Biochemist: The target is a peptidase inhibitor family I36 protein from Streptomyces: MHRRTTALALALAAASLSAAPASAEAAPTRERGAGDVCFYTQPGYTGASWCYRPPGYADVPAPLHDNAASFESNADVTVYAIDWVRPGQCLYRTIWTGDRSTNWEWRNKLDAVQSVRPTDCQAG

The starting antibody Fv is: VH: QVQLVQSGAEVKKPGASVKVSCKAFGYTFTDYKIHWVRQAPGQGLEWVGWINPFEGETNYAQKFQGRVTMTRDTSISTAYMELSRLRSDDTAVYYCARYPTDKSALDIWGQGTMVTVSS VL: DIQMTQSPSSVSASVGDRVTIACRASESIDIELNWYQQRPGKAPQLLIYAASNLQSGVPSRFSGSGSGTDFTLTINSLQPEDFATYYCQQRYTDTMTFGGGTKLEIK

Here is the predicted structure of the unmutated complex.
Amino acid sequence: MHRRTTALALALAAASLSAAPASAEAAPTRERGAGDVCFYTQPGYTGASWCYRPPGYADVPAPLHDNAASFESNADVTVYAIDWVRPGQCLYRTIWTGDRSTNWEWRNKLDAVQSVRPTDCQAG
Amino acid sequence: QVQLVQSGAEVKKPGASVKVSCKAFGYTFTDYKIHWVRQAPGQGLEWVGWINPFEGETNYAQKFQGRVTMTRDTSISTAYMELSRLRSDDTAVYYCARYPTDKSALDIWGQGTMVTVSS
Amino acid sequence: DIQMTQSPSSVSASVGDRVTIACRASESIDIELNWYQQRPGKAPQLLIYAASNLQSGVPSRFSGSGSGTDFTLTINSLQPEDFATYYCQQRYTDTMTFGGGTKLEIK
């Protein structure tokens, strides 16, 4: 699976304000998954996980890239999963508030997520 | 084996409330939203709203906002819909249905609960 | 609100016929359309999701097609159990909107 990740090579210049505190890893102020869409490498919300906190665009990191076997949404907004199929073609899947899947059909497709419908992609 | 079983028919007077139950069998109740859809005699299908049983979040059709309340009891895998201030045009069969996100469709329906509102 | 218009409102057909039922959305909904069958006195049942995917257990004589605003449900070689009312439903928004239904009657 290839995908151009906008590798946000976090500039290590000076410990200025962290880029790493992106909310993806830091939702400790809430219950697990609260306000987030969390993706898991194994069915049934198990295995390694990564949580997306809206809004905005996020590339899905390893180990979840093309490997999200389950997900659960506790976000209060709609989220769109994106599959960058090839240059000039993408698919998206809508994740409504409260959606969850114990065995997600999109497990081999998940490349990115965002909170705005990607109108340049097709539903898939 | 997977099924939704609803409470029995109700006859109510205008101004009353009705509470319909929907018990889930054969799957993990908290993994799927439950939608409520009604059908007046001889008419089409009308969406009432949904509840997410996991955290209890709800979304109601604007027409029912302020008159409908959806709740659930996860210990008995049961969803509820309560409709208040009933009027004769609320006479309908009320269905609950399961919503798997992978299909984004109502894949399993309850048998329906007839609610008759008559003076 | 996305409005769903079905046509015809009713159709008479014989066993063995091919029947098509149309559904039109008031704005593009991509492929985000479902079809349901409701037999007299019964709850609706899912037939097709995402325009063209058959639900498990649905006979292959049923098919769906379309994208954007125009969608079609086709029944090839109509069987006695297919006499029912058929509803389309959009899944493009979080609010569900159903078509008005198409009643399929025996000729």

Structural biologist: All the structures and binding effects here are computed, and only experiments could confirm them.

Biochemist: Numbering each chain sequentially, what does heavy-chain E57K do in the first round?

Structural biologist: Predicted binding is much stronger. Heavy-chain Glu57 only grazes target Thr97, whereas lysine forms a salt bridge with target Asp76 and a hydrogen bond to the neighboring Ala75 backbone. A positive charge probably suits this acidic spot better. This becomes the parent sequence.

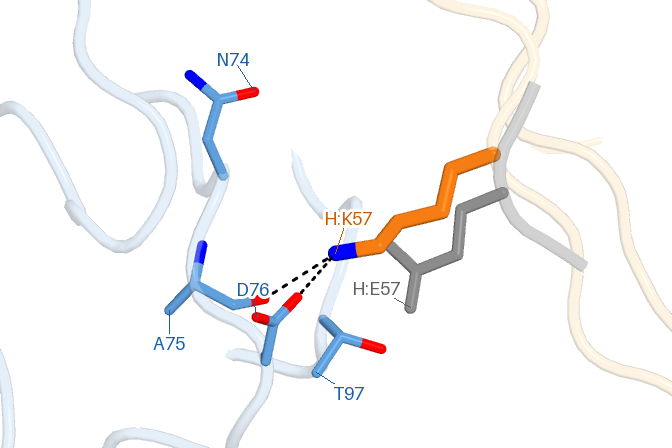
Heavy-chain E57K, with the old side chain gray, the new one orange, and target Asn74, Ala75, Asp76 and Thr97 blue. Throughout, dashed lines are the polar contacts of just the one model drawn; the text goes by what most predictions agree on, which may be fewer bonds.

Biochemist: What about light-chain R91N?

Structural biologist: It is predicted to be harmful and is dropped. Arginine and asparagine both just brush target Trp96, so the contacts don't explain the loss.

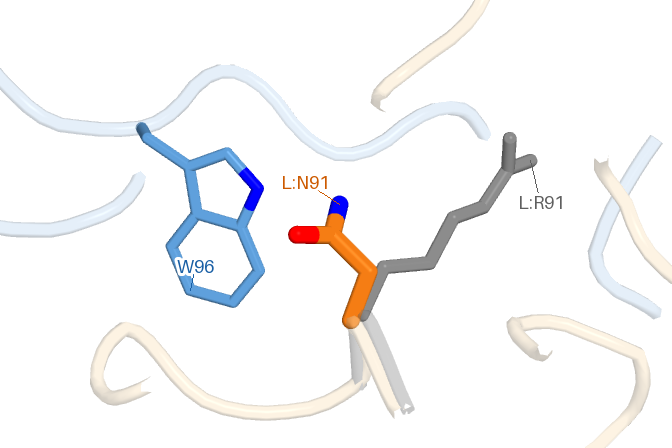
Light-chain R91N beside target Trp96.

Biochemist: How does heavy-chain D102S + light-chain Y92N fare?

Structural biologist: The variant is far less likely to bind, by the model, so the parent sequence stays. Heavy-chain Asp102, in CDR-H3, hydrogen-bonds to target Ser101 and the Glu105 backbone, while light-chain Tyr92 lies against target Arg117 and hydrogen-bonds to it. Shorter side chains may weaken both sites, but the variant cannot be placed reliably.

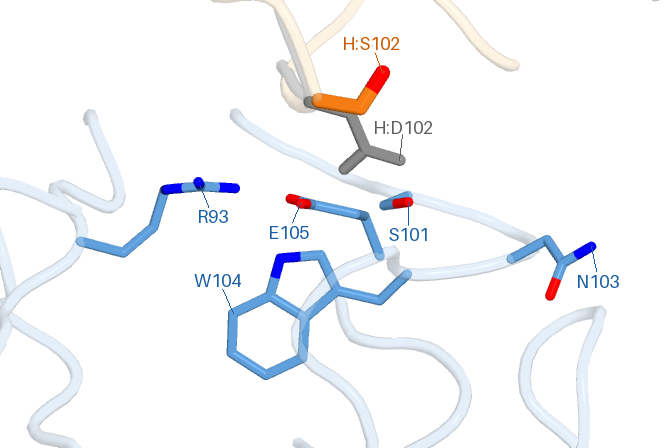
Heavy-chain D102S overlaid on the parent pose, with target Ser101, Trp104 and Glu105.

Biochemist: And heavy-chain E55Q + heavy-chain P100D + light-chain R91Y?

Structural biologist: Predicted affinity increases greatly, and all three are carried forward. Heavy-chain Glu55 hardly reaches target Ser73 and Asn74, but the neutral glutamine hydrogen-bonds to Asn74. Heavy-chain position 100 has no stable contact either way, and light-chain position 91 still only skims target Trp96.

Heavy-chain Thr101 trades its hydrogen bond with target Asp99 for one to the Arg100 backbone, and the heavy-chain Thr30 backbone also bonds to that arginine. The loops may settle differently, though no single change can take the credit.

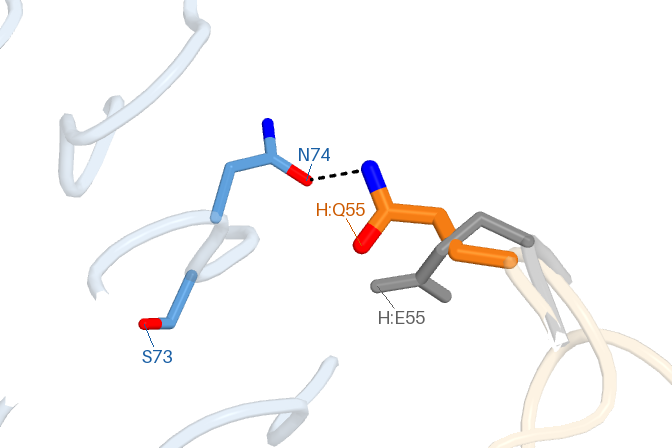
Heavy-chain E55Q with target Ser73 and Asn74.

Biochemist: What happens with heavy-chain F54Y?

Structural biologist: It is predicted to be harmless, with no clear gain, so phenylalanine stays. Either ring rests against target Arg100, and the hydroxyl finds no new partner.

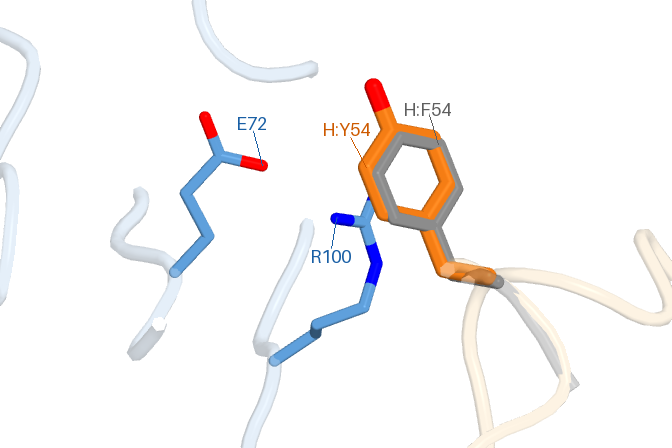
Heavy-chain F54Y near target Glu72 and Arg100.

Biochemist: What comes of heavy-chain K33H + Q55S + T101G?

Structural biologist: Predicted binding is far weaker, and none is kept. In the parent sequence, heavy-chain Lys33 forms a salt bridge with target Asp99 and bonds to the Thr97 backbone. Heavy-chain Gln55 bonds to target Asn74, and heavy-chain Thr101 nestles among target Phe71, Asp99, Arg100 and Ser101. The variant's position is uncertain, but mostly neutral histidine, short serine and bare glycine could each give up these interactions.

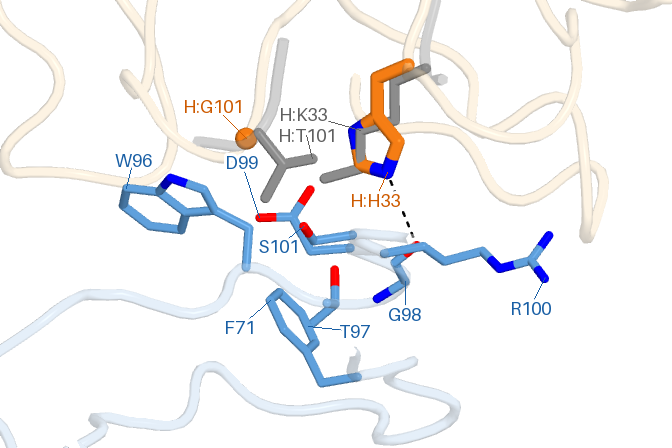
Heavy-chain K33H + T101G with target Phe71, Thr97, Asp99 and Arg100.

Biochemist: How about heavy-chain D102H + light-chain E32V?

Structural biologist: The pair is predicted to be very harmful and is set aside. Histidine still touches target Glu105 but loses the aspartate's hydrogen bonds and its contact with target Trp104. Light-chain Glu32 has a salt bridge to target Arg117 and a hydrogen bond to target Tyr92. Nonpolar valine can make neither, and scarcely reaches target Ala123. Closer contact between light-chain Tyr91 and target Trp96 apparently cannot compensate.

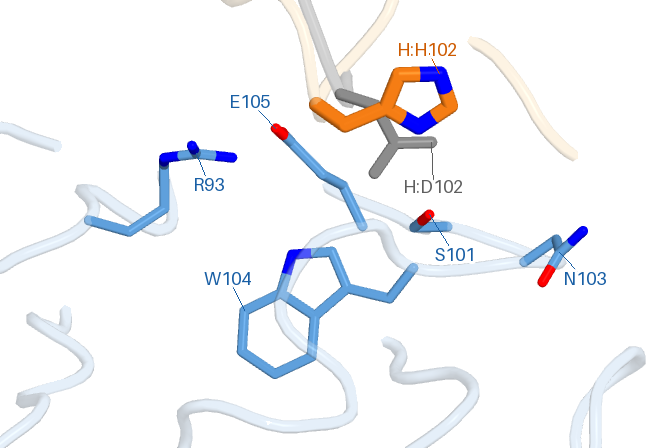
Heavy-chain D102H with target Ser101, Trp104 and Glu105.

Biochemist: What does heavy-chain N52S + light-chain D94R do?

Structural biologist: It is predicted to be helpful, and both changes join the parent sequence. Serine, like asparagine, sits against target Gly98 and bonds to its backbone. Arginine, like aspartate, leans on target Trp96. The new contacts arise elsewhere: heavy-chain Asp31 meets target Tyr45, and heavy-chain Phe54 and Gln55 engage target Glu72. The smaller serine might let CDR-H2 fit more closely, but the two effects aren't separated.

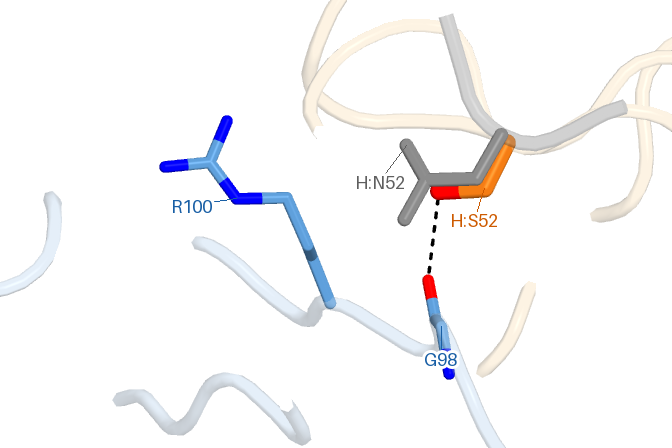
Heavy-chain N52S with target Gly98 and Arg100.

Biochemist: And heavy-chain K57H + heavy-chain D102W + light-chain Y92E?

Structural biologist: Predicted affinity decreases sharply, leaving the parent sequence in place. No dependable binding geometry emerges, so the reasons are tentative. Histidine probably forfeits the lysine's salt bridge to target Asp76. Tryptophan may crowd the site where aspartate bonds to target Ser101, and glutamate removes the ring lying against target Arg117.

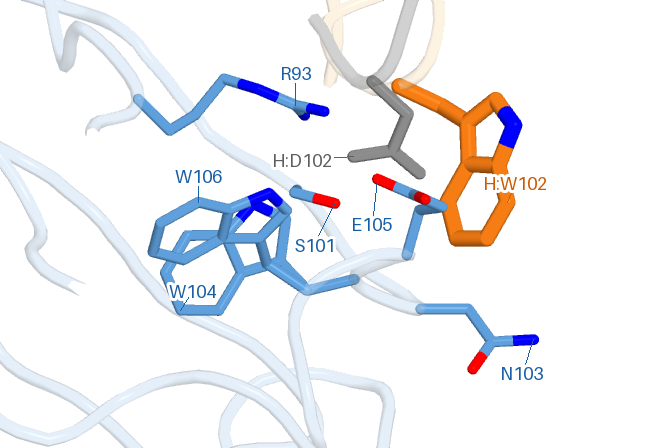
Heavy-chain D102W overlaid on the parent pose, with target Arg93, Ser101, Trp104 and Glu105.

Biochemist: Where does heavy-chain T30W + heavy-chain D102H + light-chain Y92W land?

Structural biologist: By the model, it is much less likely to bind, and it is not kept. Both tryptophans preserve backbone hydrogen bonds, the heavy-chain one to target Arg100 and the light-chain one to target Arg117. Histidine bonds to the target Asn103 backbone but loses the bonds to target Arg93 and Ser101. CDR-H2 also loses its hold on target Glu72. The recurring D102H is a suspect, though it isn't isolated.

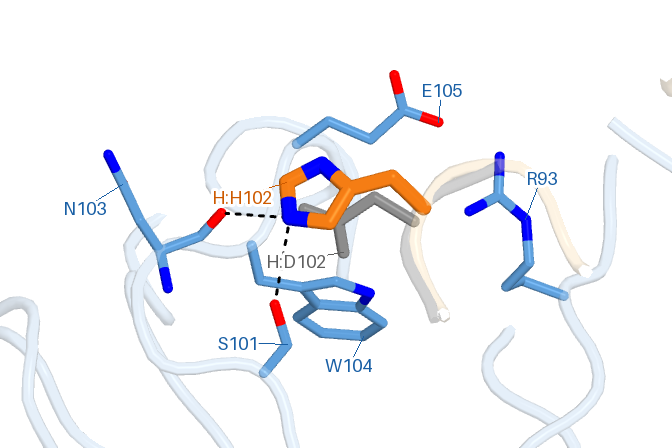
Heavy-chain D102H with target Arg93, Ser101 and Asn103.

Biochemist: What is the effect of heavy-chain F54E?

Structural biologist: Predicted affinity is about the same, so the parent sequence stands. Glutamate stays against target Arg100 and adds a salt bridge, but lacks the ring's contact with target Glu72. Heavy-chain Gln55 also loses its bond to that residue, and heavy-chain Asp31 its packing against target Tyr45. The gain and losses plausibly cancel.

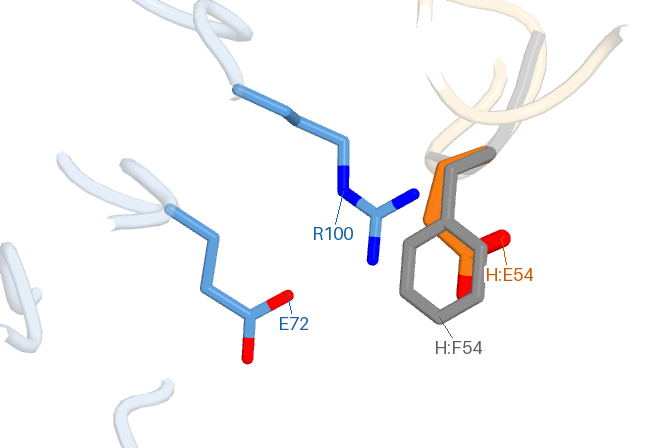
Heavy-chain F54E with target Glu72 and Arg100.

Biochemist: How does heavy-chain F54N + heavy-chain T101G + light-chain D30S compare?

Structural biologist: Predicted binding is much weaker, and the changes are dropped. Asparagine hydrogen-bonds to target Arg100, but glycine loses nearly all of threonine's contact with target Phe71, Asp99 and Arg100. Serine keeps the bond to the target Ala123 backbone without aspartate's packing there and on target Gln122. CDR-H2 gains bonds to target Asn74 and Ala75 while losing those to Gly98 and Glu72. A gap left by threonine is one plausible cause.

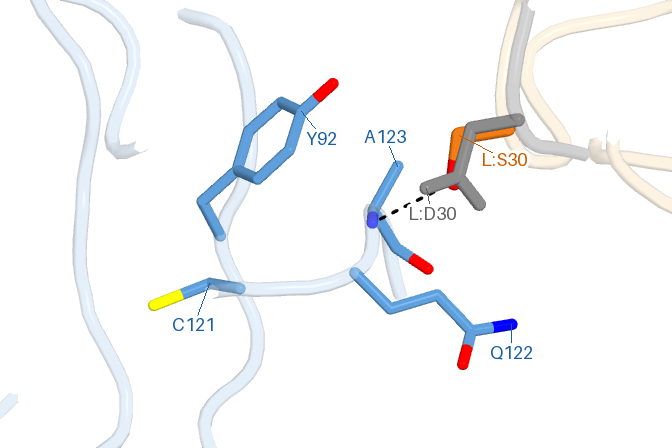
Light-chain D30S with target Gln122 and Ala123.

Biochemist: What about heavy-chain D102V + light-chain R94F?

Structural biologist: Together they are predicted to be strongly harmful, so neither is retained. Phenylalanine rests on target Trp96 as arginine does. Valine keeps only the contact with target Glu105, losing Arg93, Ser101 and Trp104. Other contacts also disappear, including that of heavy-chain Thr101 with target Phe71. The missing polar anchor seems the likelier culprit.

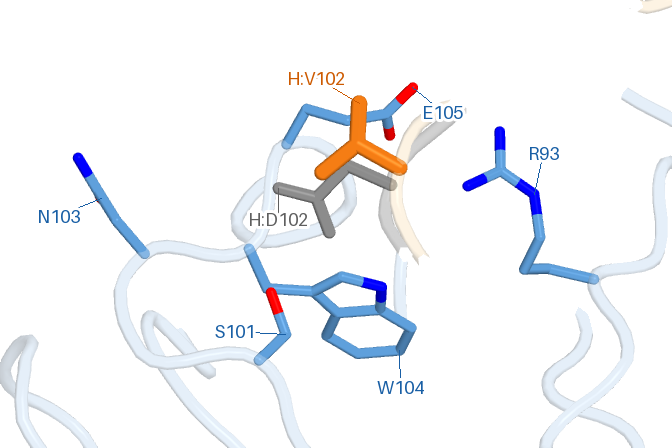
Heavy-chain D102V with target Arg93, Ser101, Trp104 and Glu105.

Biochemist: And light-chain D30N?

Structural biologist: Predicted binding is essentially unchanged, and aspartate stays. The similarly shaped asparagine also lies against target Gln122 and Ala123 and bonds to the latter's backbone, suggesting that charge matters little here.

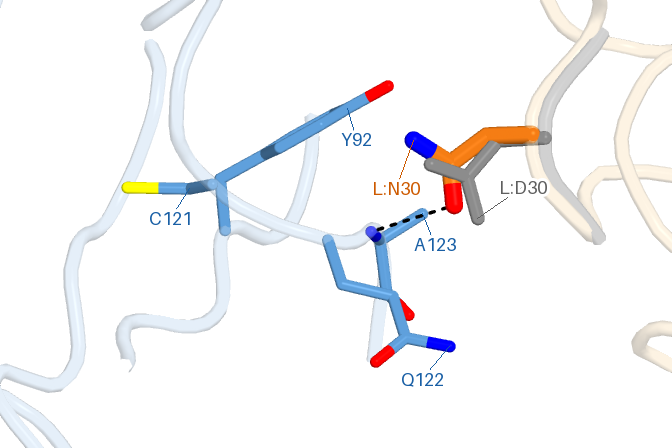
Light-chain D30N with target Gln122 and Ala123.

Biochemist: What does heavy-chain D31F + light-chain Y92D give?

Structural biologist: Predicted affinity decreases steeply, so the parent sequence is kept. Heavy-chain Asp31 hydrogen-bonds to target Tyr45 and forms a salt bridge with target Arg100, which a phenyl ring cannot do. The light-chain change removes the ring beside target Arg117. Either loss could matter, but the variant's modelled placement is too uncertain to show its contacts.

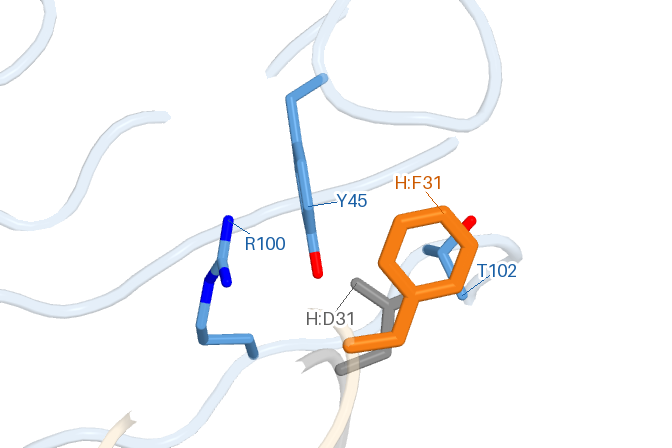
Heavy-chain D31F with target Tyr45, Arg100 and Thr102.

Biochemist: Which design ranks highest overall?

Structural biologist: The one carrying heavy-chain N52S + E55Q + E57K + P100D and light-chain R91Y + D94R, whose predicted binding is far stronger than the starting design's: VH: QVQLVQSGAEVKKPGASVKVSCKAFGYTFTDYKIHWVRQAPGQGLEWVGWISPFQGKTNYAQKFQGRVTMTRDTSISTAYMELSRLRSDDTAVYYCARYDTDKSALDIWGQGTMVTVSS VL: DIQMTQSPSSVSASVGDRVTIACRASESIDIELNWYQQRPGKAPQLLIYAASNLQSGVPSRFSGSGSGTDFTLTINSLQPEDFATYYCQQYYTRTMTFGGGTKLEIK

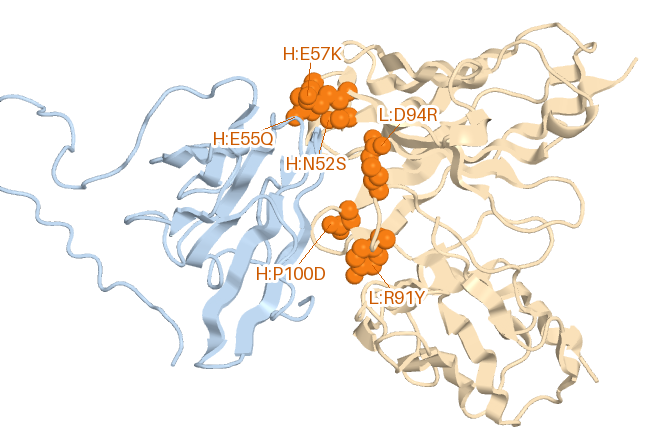
The final complex, with the target pale blue, the binder pale orange and side chains that differ from the start as orange spheres.

Biochemist: What does this target want from a binder?

Structural biologist: The predictions favor matched charges: heavy-chain Lys57, Lys33 and Asp31 facing target Asp76, Asp99 and Arg100 respectively, and light-chain Glu32 facing target Arg117. Of these, only Lys57 is supported by a change made alone.

They also favor compact polar residues in CDR-H3, with heavy-chain Thr101 against target Phe71 and heavy-chain Asp102 bonding to target Ser101. Heavy-chain Ser52 and Gln55 supply neutral hydrogen-bonding groups, while light-chain Tyr92 and Arg94 offer broad surfaces to target Arg117 and Trp96. There is latitude at heavy-chain position 54, which accepts phenylalanine, tyrosine or glutamate, and at light-chain position 30, which accepts aspartate or asparagine.

The predictions argue against glutamate at heavy-chain position 57 and asparagine at light-chain position 91. They also disfavor every variant that replaces heavy-chain Asp102, trims heavy-chain Thr101 to glycine or replaces light-chain Tyr92, although those changes always come with others.